Client: The target is a DUF3368 domain-containing protein from Cyanophyceae.

Target sequence: MKAISNSSILIALSRIERLELLHLRFPEGILVPQAVWREVVETGSGRPGAEEVASVSWVTVRPVGNKALVSLLRLGLDEGEAEAIALSLEEPAEAILLDEKNARRTAKRLGWEHFTFAT

Starting minibinder: SLEAYYENGGYYDYPLEMLLHMVKGFLEDLLDYFKEKREKNGSSKEIDEKIRMIERQLREVEEMIREAEAEQ

Modelled complex:
Amino acid sequence: MKAISNSSILIALSRIERLELLHLRFPEGILVPQAVWREVVETGSGRPGAEEVASVSWVTVRPVGNKALVSLLRLGLDEGEAEAIALSLEEPAEAILLDEKNARRTAKRLGWEHFTFAT
Amino acid sequence: SLEAYYENGGYYDYPLEMLLHMVKGFLEDLLDYFKEKREKNGSSKEIDEKIRMIERQLREVEEMIREAEAEQ
């Protein structure tokens, strides 16, 4: 199964030229919601690492269907985090990649058992 | 912080030290993953090489963090 990612780990790894470590962990690839893609690729255009994220075949954009849930989650989380958590309830995934404490807590309350990292 | 995020153009402008701590956490999880895989499936040249490579990456990142802290 794929993993679902927020923006922070993608940008962090790509900025230090270690994005391939993510593919090593998740050989089936990464799903990102639209907010994450916009932040990493579109808003990050011209920044170190953004082009690599845009070019790899193993990162796929997946829109979130449940917009109401996203709106609710955005009361306490940023847009990328809210969309990643909402997407995780719609897509089979082996992990959700979240670095921020409140985002991780929210995902756990919604039934996630398998996180890959935390800061 | 969210304030630093908005003022500095998002994660691309996040202080390098903070990004390095995120990478360190990921590398620790990656190392645990492959060590557990080795325990379940047994040692091999391939998995031992991955573990050694990840351990090397961790040491590099930890040195980058120390250098960033020393510059403050």

Consultant: All the structures and binding outcomes here are computed, and none is measured.

Client: Is the predicted effect of the binder edit Y33D on affinity positive, negative, or null?

Consultant: Strongly negative. Y33, on helix 2, lies against target R25. Aspartate keeps that contact and adds a salt bridge, while binder M22 loses target A12. The charge pair apparently cannot replace a broad ring against the arginine.

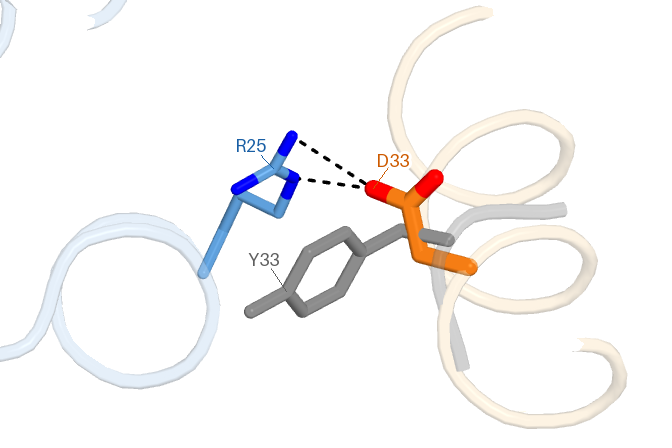
Y33D beside target R25, with the old side chain in gray, the new one in orange and target residues in blue. Only one of the repeated predictions is pictured each time, with dashes for its possible hydrogen bonds; some don't hold up in repeat predictions, and the text doesn't count them.

Client: Is the Q57S variant worth pursuing for binding?

Consultant: No, it is predicted to bind worse. Q57, on helix 3, rests against target R18 and hydrogen bonds to it. Serine only grazes R18 and L21, so it is probably too short. Smaller contacts also rearrange around binder M22 and F34.

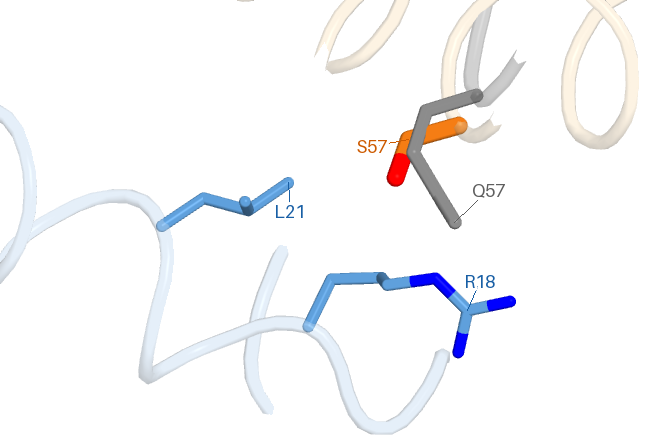
Q57S with target R18 and L21.

Client: Describe the change in predicted affinity resulting from Y33W.

Consultant: It holds about steady, so the template keeps tyrosine. Tryptophan covers target R25 much as tyrosine does, which suggests that an aromatic face matters more here than the particular ring.

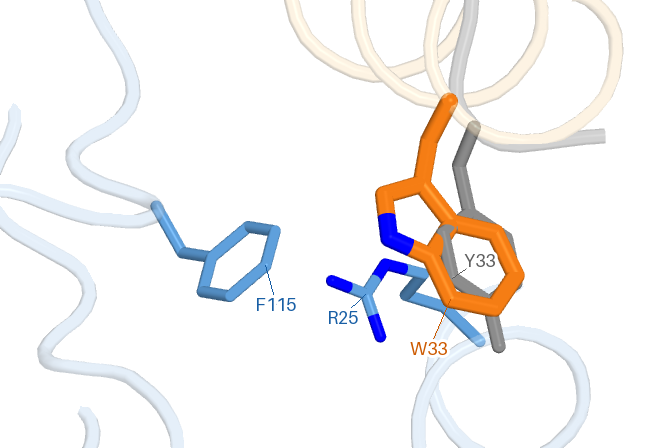
Y33W with target R25 and F115.

Client: Do Y12S and L19Y together have a positive, negative, or null effect?

Consultant: Negative, in the prediction. Binder loop residue Y12 nestles among target I11, R15, V40, G44, R47 and A50, and hydrogen bonds to the V40 backbone. Serine makes no lasting contact. On helix 2, Y19 keeps leucine's contacts with target A12 and R15 and adds I11. Losing the Y12 ring is the likelier cause, though the pair cannot prove it.

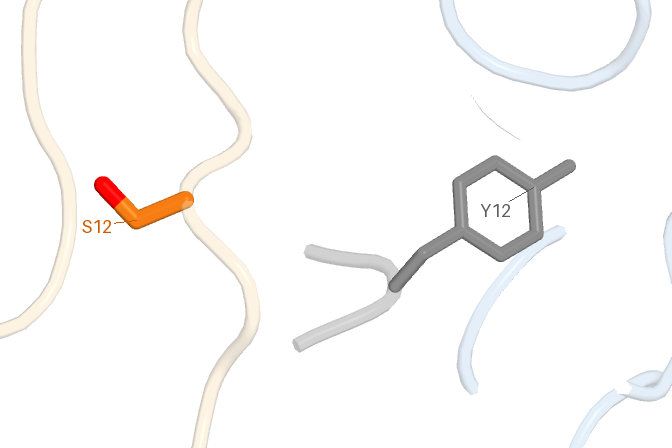
Y12S, with the old binder overlaid on the new pose and no target residue near enough to draw.

Client: Is the variant with F26M and E60D worth pursuing?

Consultant: No, modelled binding is far worse. F26, on helix 2, fills a hydrophobic patch of target I9, L13, L21, L22 and F117. Methionine loses I9 and L22 while picking up F115. On helix 3, the shorter D60 gives up the salt bridge to target R18. Either edit could contribute.

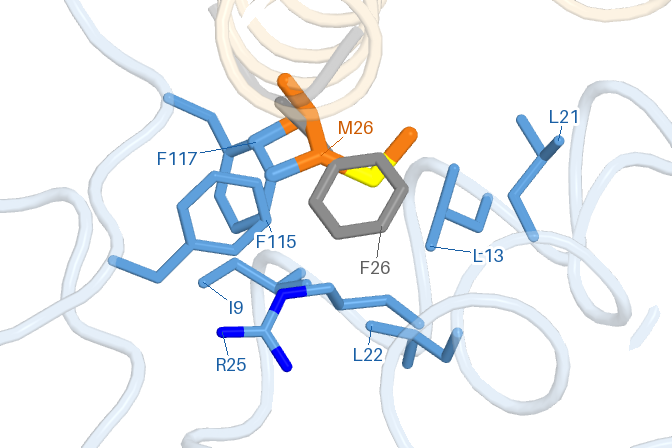
F26M among target I9, L13, L21, L22, F115 and F117.

Client: How does predicted affinity change with F26M alone?

Consultant: It falls sharply, so this edit is enough for a large loss. Methionine reaches target I9, L13 and F117 but misses L21 and L22, and a new contact from binder M22 to target D99 does not compensate. A slim, flexible chain seems unable to span the patch as the ring does.

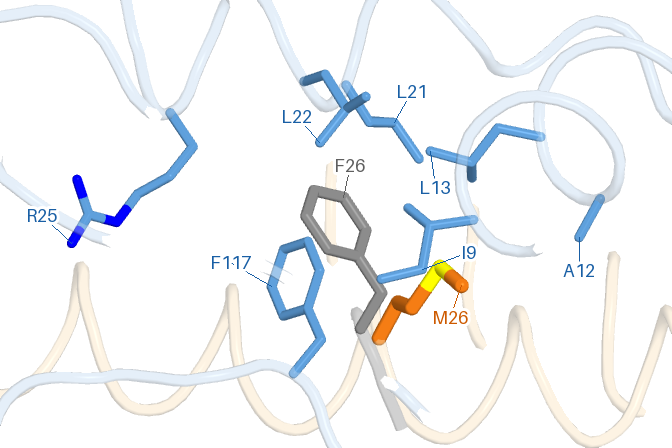
F26M with target I9, L13, L21, L22 and F117.

Client: Positive, negative, or null for D13N with F26E?

Consultant: The predicted effect is strongly negative. Asparagine removes the charge behind the binder loop's salt bridge to target R47, and glutamate puts a charge where F26 meets hydrophobic residues. Both could hurt, but the complex is too uncertain for the new contacts to be read.

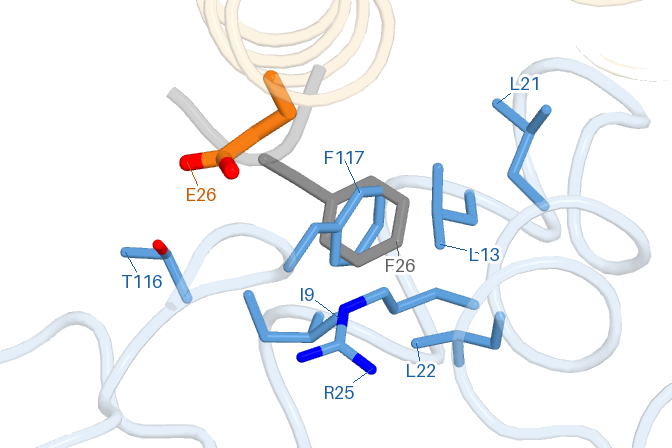
F26E with target I9, L13, L21, L22 and F117.

Client: Is F26K with M64F worth pursuing for binding?

Consultant: No, it is expected to bind far worse. Binder M64, on helix 3, only brushes target R18, whereas F26 is extensively packed. I suspect the cost of placing lysine in that greasy patch, although no reliable binding arrangement emerges and the edits are not separated.

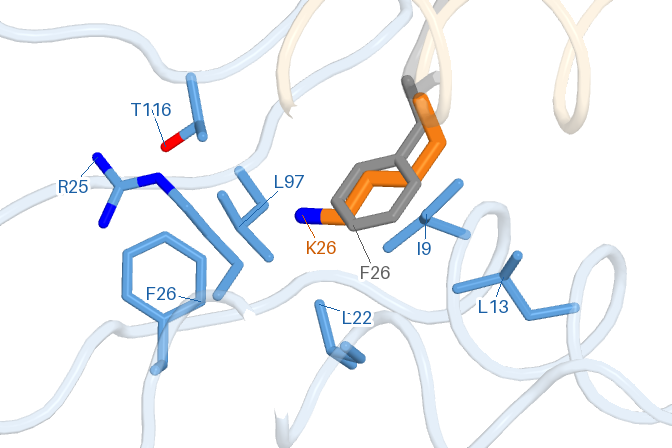
F26K overlaid on the earlier design's pose, near target I9, L13, L22 and R25.

Client: Describe the change in predicted affinity from L19N.

Consultant: It rises, and this variant becomes the template. Leucine simply rests against target A12 and R15. Asparagine keeps those contacts and hydrogen bonds to R15 and the A12 backbone, so a small amide seems to use polar partners that leucine cannot. A backbone hydrogen bond to R15 also passes from binder Y12 to Y11, and binder M22 gains target F117.

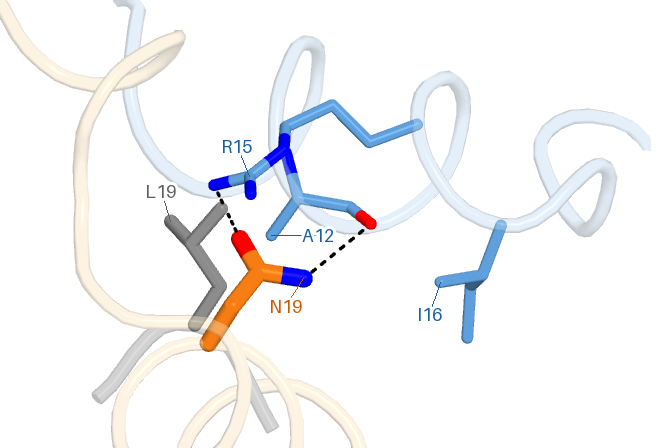
L19N with target A12, R15 and I16.

Client: Is the effect of Y11F with F26S positive, negative, or null?

Consultant: Negative, by prediction. In the binder loop, F11 preserves tyrosine's contacts with target S7, S8 and I11 and its backbone hydrogen bond to R15. S26 retains only F117 from the hydrophobic patch, and binder M22 loses that same residue. The vacated patch is the more plausible explanation.

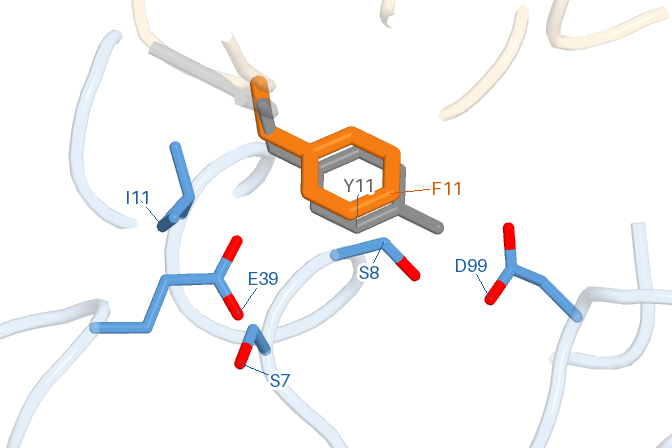
Y11F with target S7, S8, I11 and E39.

Client: Is the Y12D variant worth pursuing?

Consultant: No, computed binding is weaker. Despite the target arginines nearby, aspartate holds none of tyrosine's contacts. The binder shifts, and its Y11, D13 and Y14 lose their respective links to target S8, R47 and R15. The Y12 ring appears to anchor the whole loop.

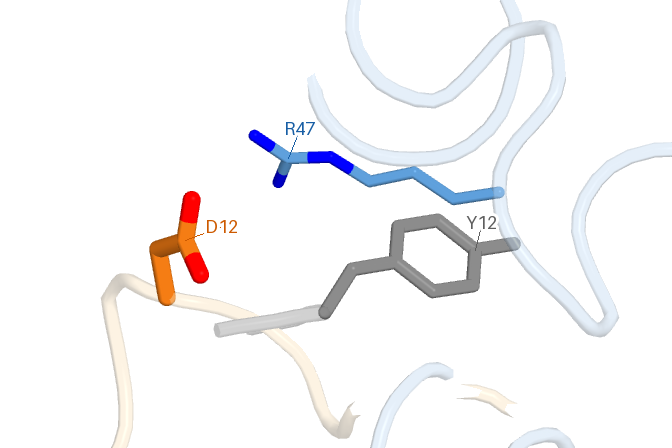
Y12D near target R47, with the old binder overlaid on the new pose.

Client: What happens to predicted affinity with N19V and F26R?

Consultant: It drops steeply. Valine lacks the amide that bonds to target A12 and R15, and arginine brings charge to the hydrophobic site of binder F26. The placement of the binder is unreliable, so these are chemical inferences, and neither edit can take the blame alone.

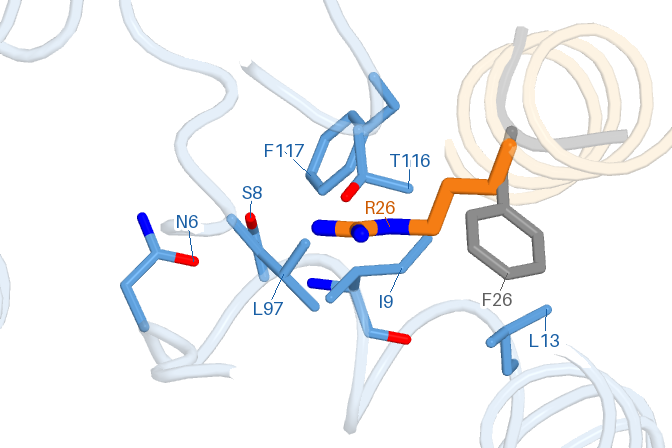
F26R overlaid on the earlier design's pose, near target I9, L13 and F117.

Client: Is the effect of E60Y positive, negative, or null?

Consultant: It is predicted to be negative. The salt bridge to target R18 goes, and tyrosine finds no stable partner. Binder N19 also loses its hydrogen bond to target R15, while binder L20 and M22 lose target I16 and F117. That wider loosening may matter more than the missing charge.

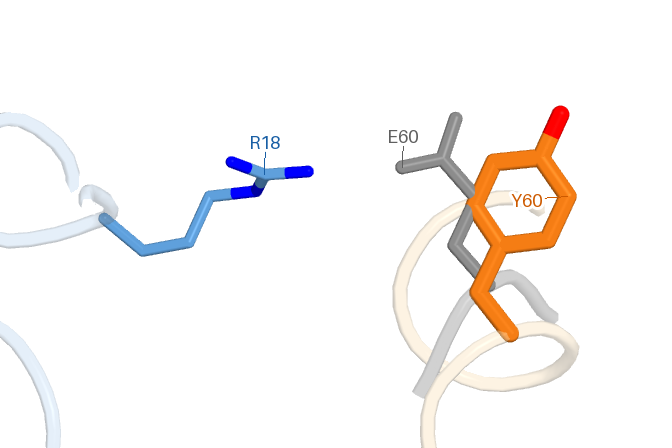
E60Y beside target R18.

Client: Is the variant with A4R and L27I worth pursuing?

Consultant: Yes, it is predicted to bind better, and both edits enter the template. Position 4, on helix 1, has no persistent target contact before or after. On helix 2, isoleucine touches target L21 just as leucine does, and binder Q57 moves its packing from target R18 to L21. These small changes do not clearly explain the gain, and neither edit is tested alone.

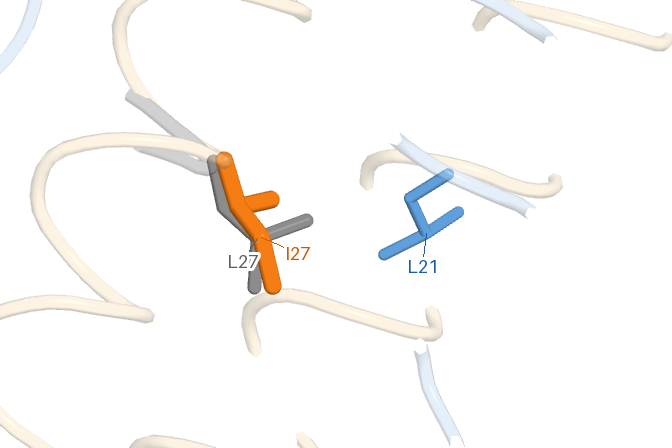
L27I beside target L21.

Client: Describe the change in predicted affinity from Y11L.

Consultant: It barely moves, and Y11 stays. Leucine gives up target S8 and E39 but keeps S7, I11 and the backbone hydrogen bond to R15. A nonaromatic hydrophobic side chain seems sufficient here.

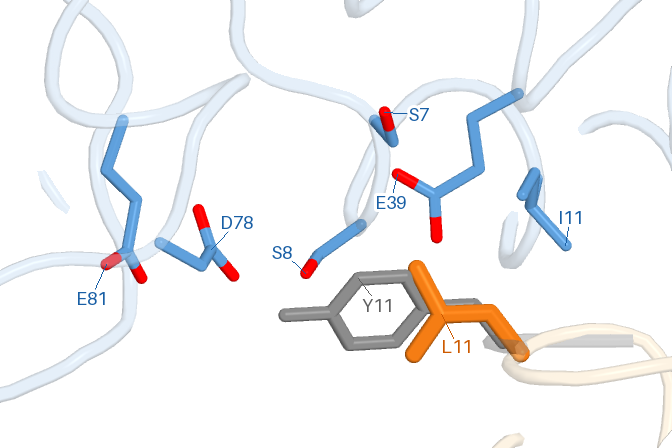
Y11L with target S7, S8, I11 and E39.

Client: Positive, negative, or null for Q57E?

Consultant: Essentially null in the prediction, so the template keeps glutamine. Glutamate turns the hydrogen bond to target R18 into a salt bridge, packs against it and still touches L21. Taken with serine, this suggests that reach counts for more than charge.

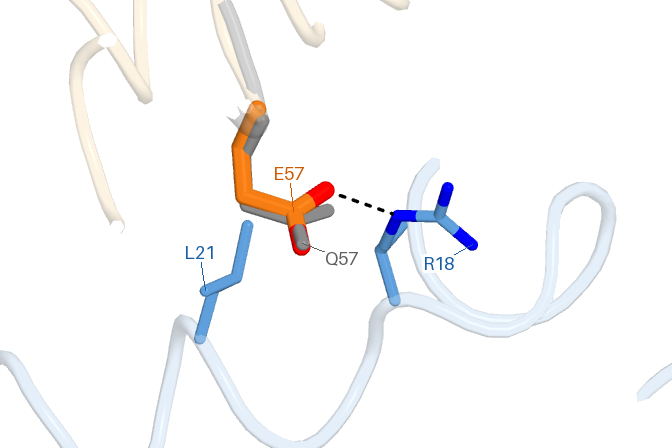
Q57E with target R18 and L21.

Client: Is G9N worth pursuing for binding?

Consultant: Not for binding, which is predicted to be about unchanged. G9, in the binder loop, only skims target R47, and asparagine forms no regular contact, so little is gained or lost.

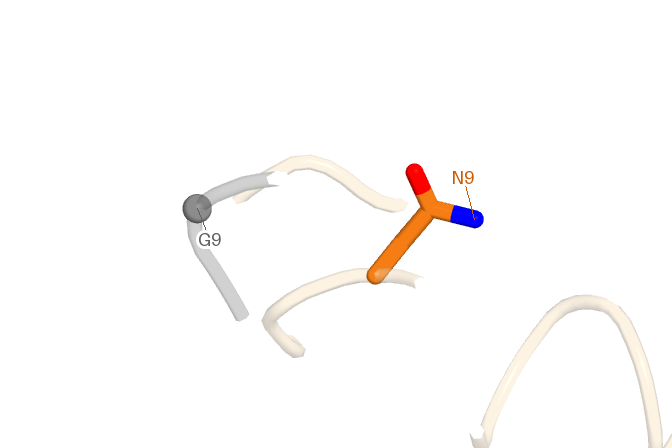
G9N, with the old binder overlaid on the new pose and no target residue within drawing range.

Client: How does predicted affinity respond to L2Y with E60A?

Consultant: It stays about level, and neither edit is kept. On helix 1, position 2 goes from no settled contact to a glancing one with target T119. Alanine gives up the salt bridge to target R18. Unless the edits offset each other, that bridge is dispensable, and the trouble with E60Y likely comes from the tyrosine itself.

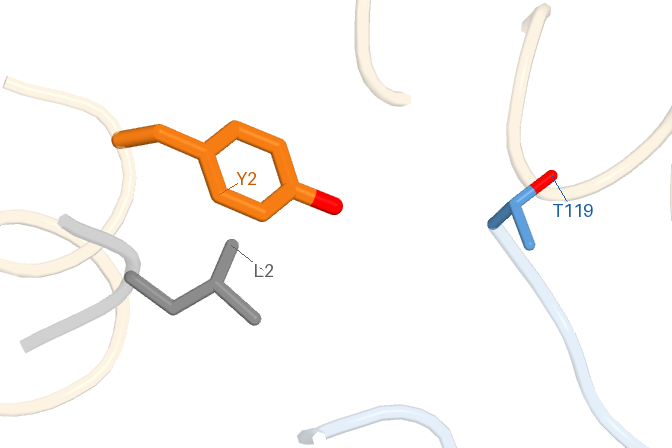
L2Y near target T119, with the old binder overlaid on the new pose.

Client: Is the effect of Y14F with L20F positive, negative, or null?

Consultant: Roughly null, as modelled, so the template stands. Binder loop position 14 bonds to target R15 through its backbone, which needs no side-chain hydroxyl. On helix 2, F20 meets target I16 as leucine does, with no new partner for its extra bulk.

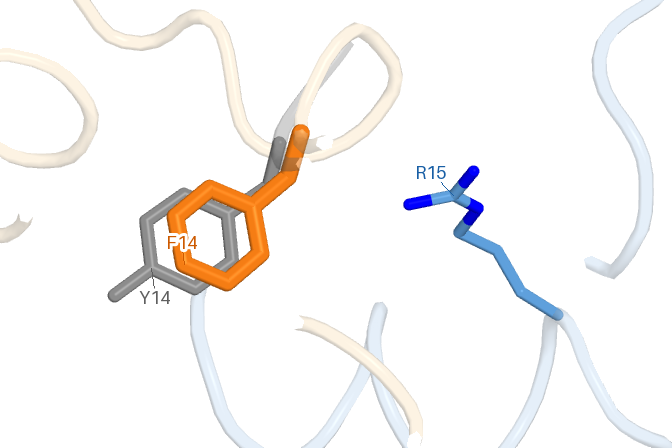
Y14F beside target R15.

Client: Which design is best overall?

Consultant: The template carrying A4R, L19N and L27I. It is predicted to bind far better than the starting design, with a confidently modelled interface.

Final sequence: SLERYYENGGYYDYPLEMNLHMVKGFIEDLLDYFKEKREKNGSSKEIDEKIRMIERQLREVEEMIREAEAEQ

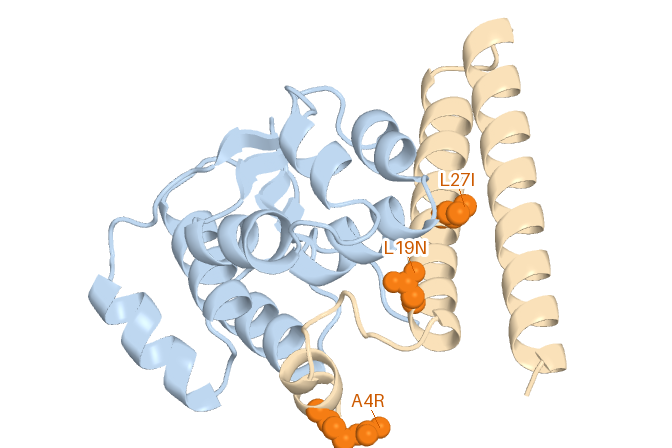
The final complex, with the target in pale blue, the binder in pale orange and side chains changed from the start as orange spheres.

Client: What does this target want from a binder?

Consultant: The predictions favor two aromatic anchors: binder Y12 in the site around target I11, R15, V40 and R47, and binder F26 on the hydrophobic patch of target I9, L13, L21, L22 and F117. Between them, they favor a small amide at binder position 19 to hydrogen bond with target A12 and R15. Binder position 33 suits an aromatic ring against target R25, and position 57 suits glutamine or glutamate, long enough to reach target R18. R4 and I27 are favored as a pair, for unclear reasons, while binder positions 9, 11, 14 and 20 tolerate the changes tried.

The predictions argue against small polar residues at binder position 12, serine at 57 and tyrosine at 60. Every variant replacing F26 fares worse, though only methionine is tested alone. Above all, avoid trading a well-packed ring for a charge: even the salt bridge that Y33D forms comes with much weaker predicted binding.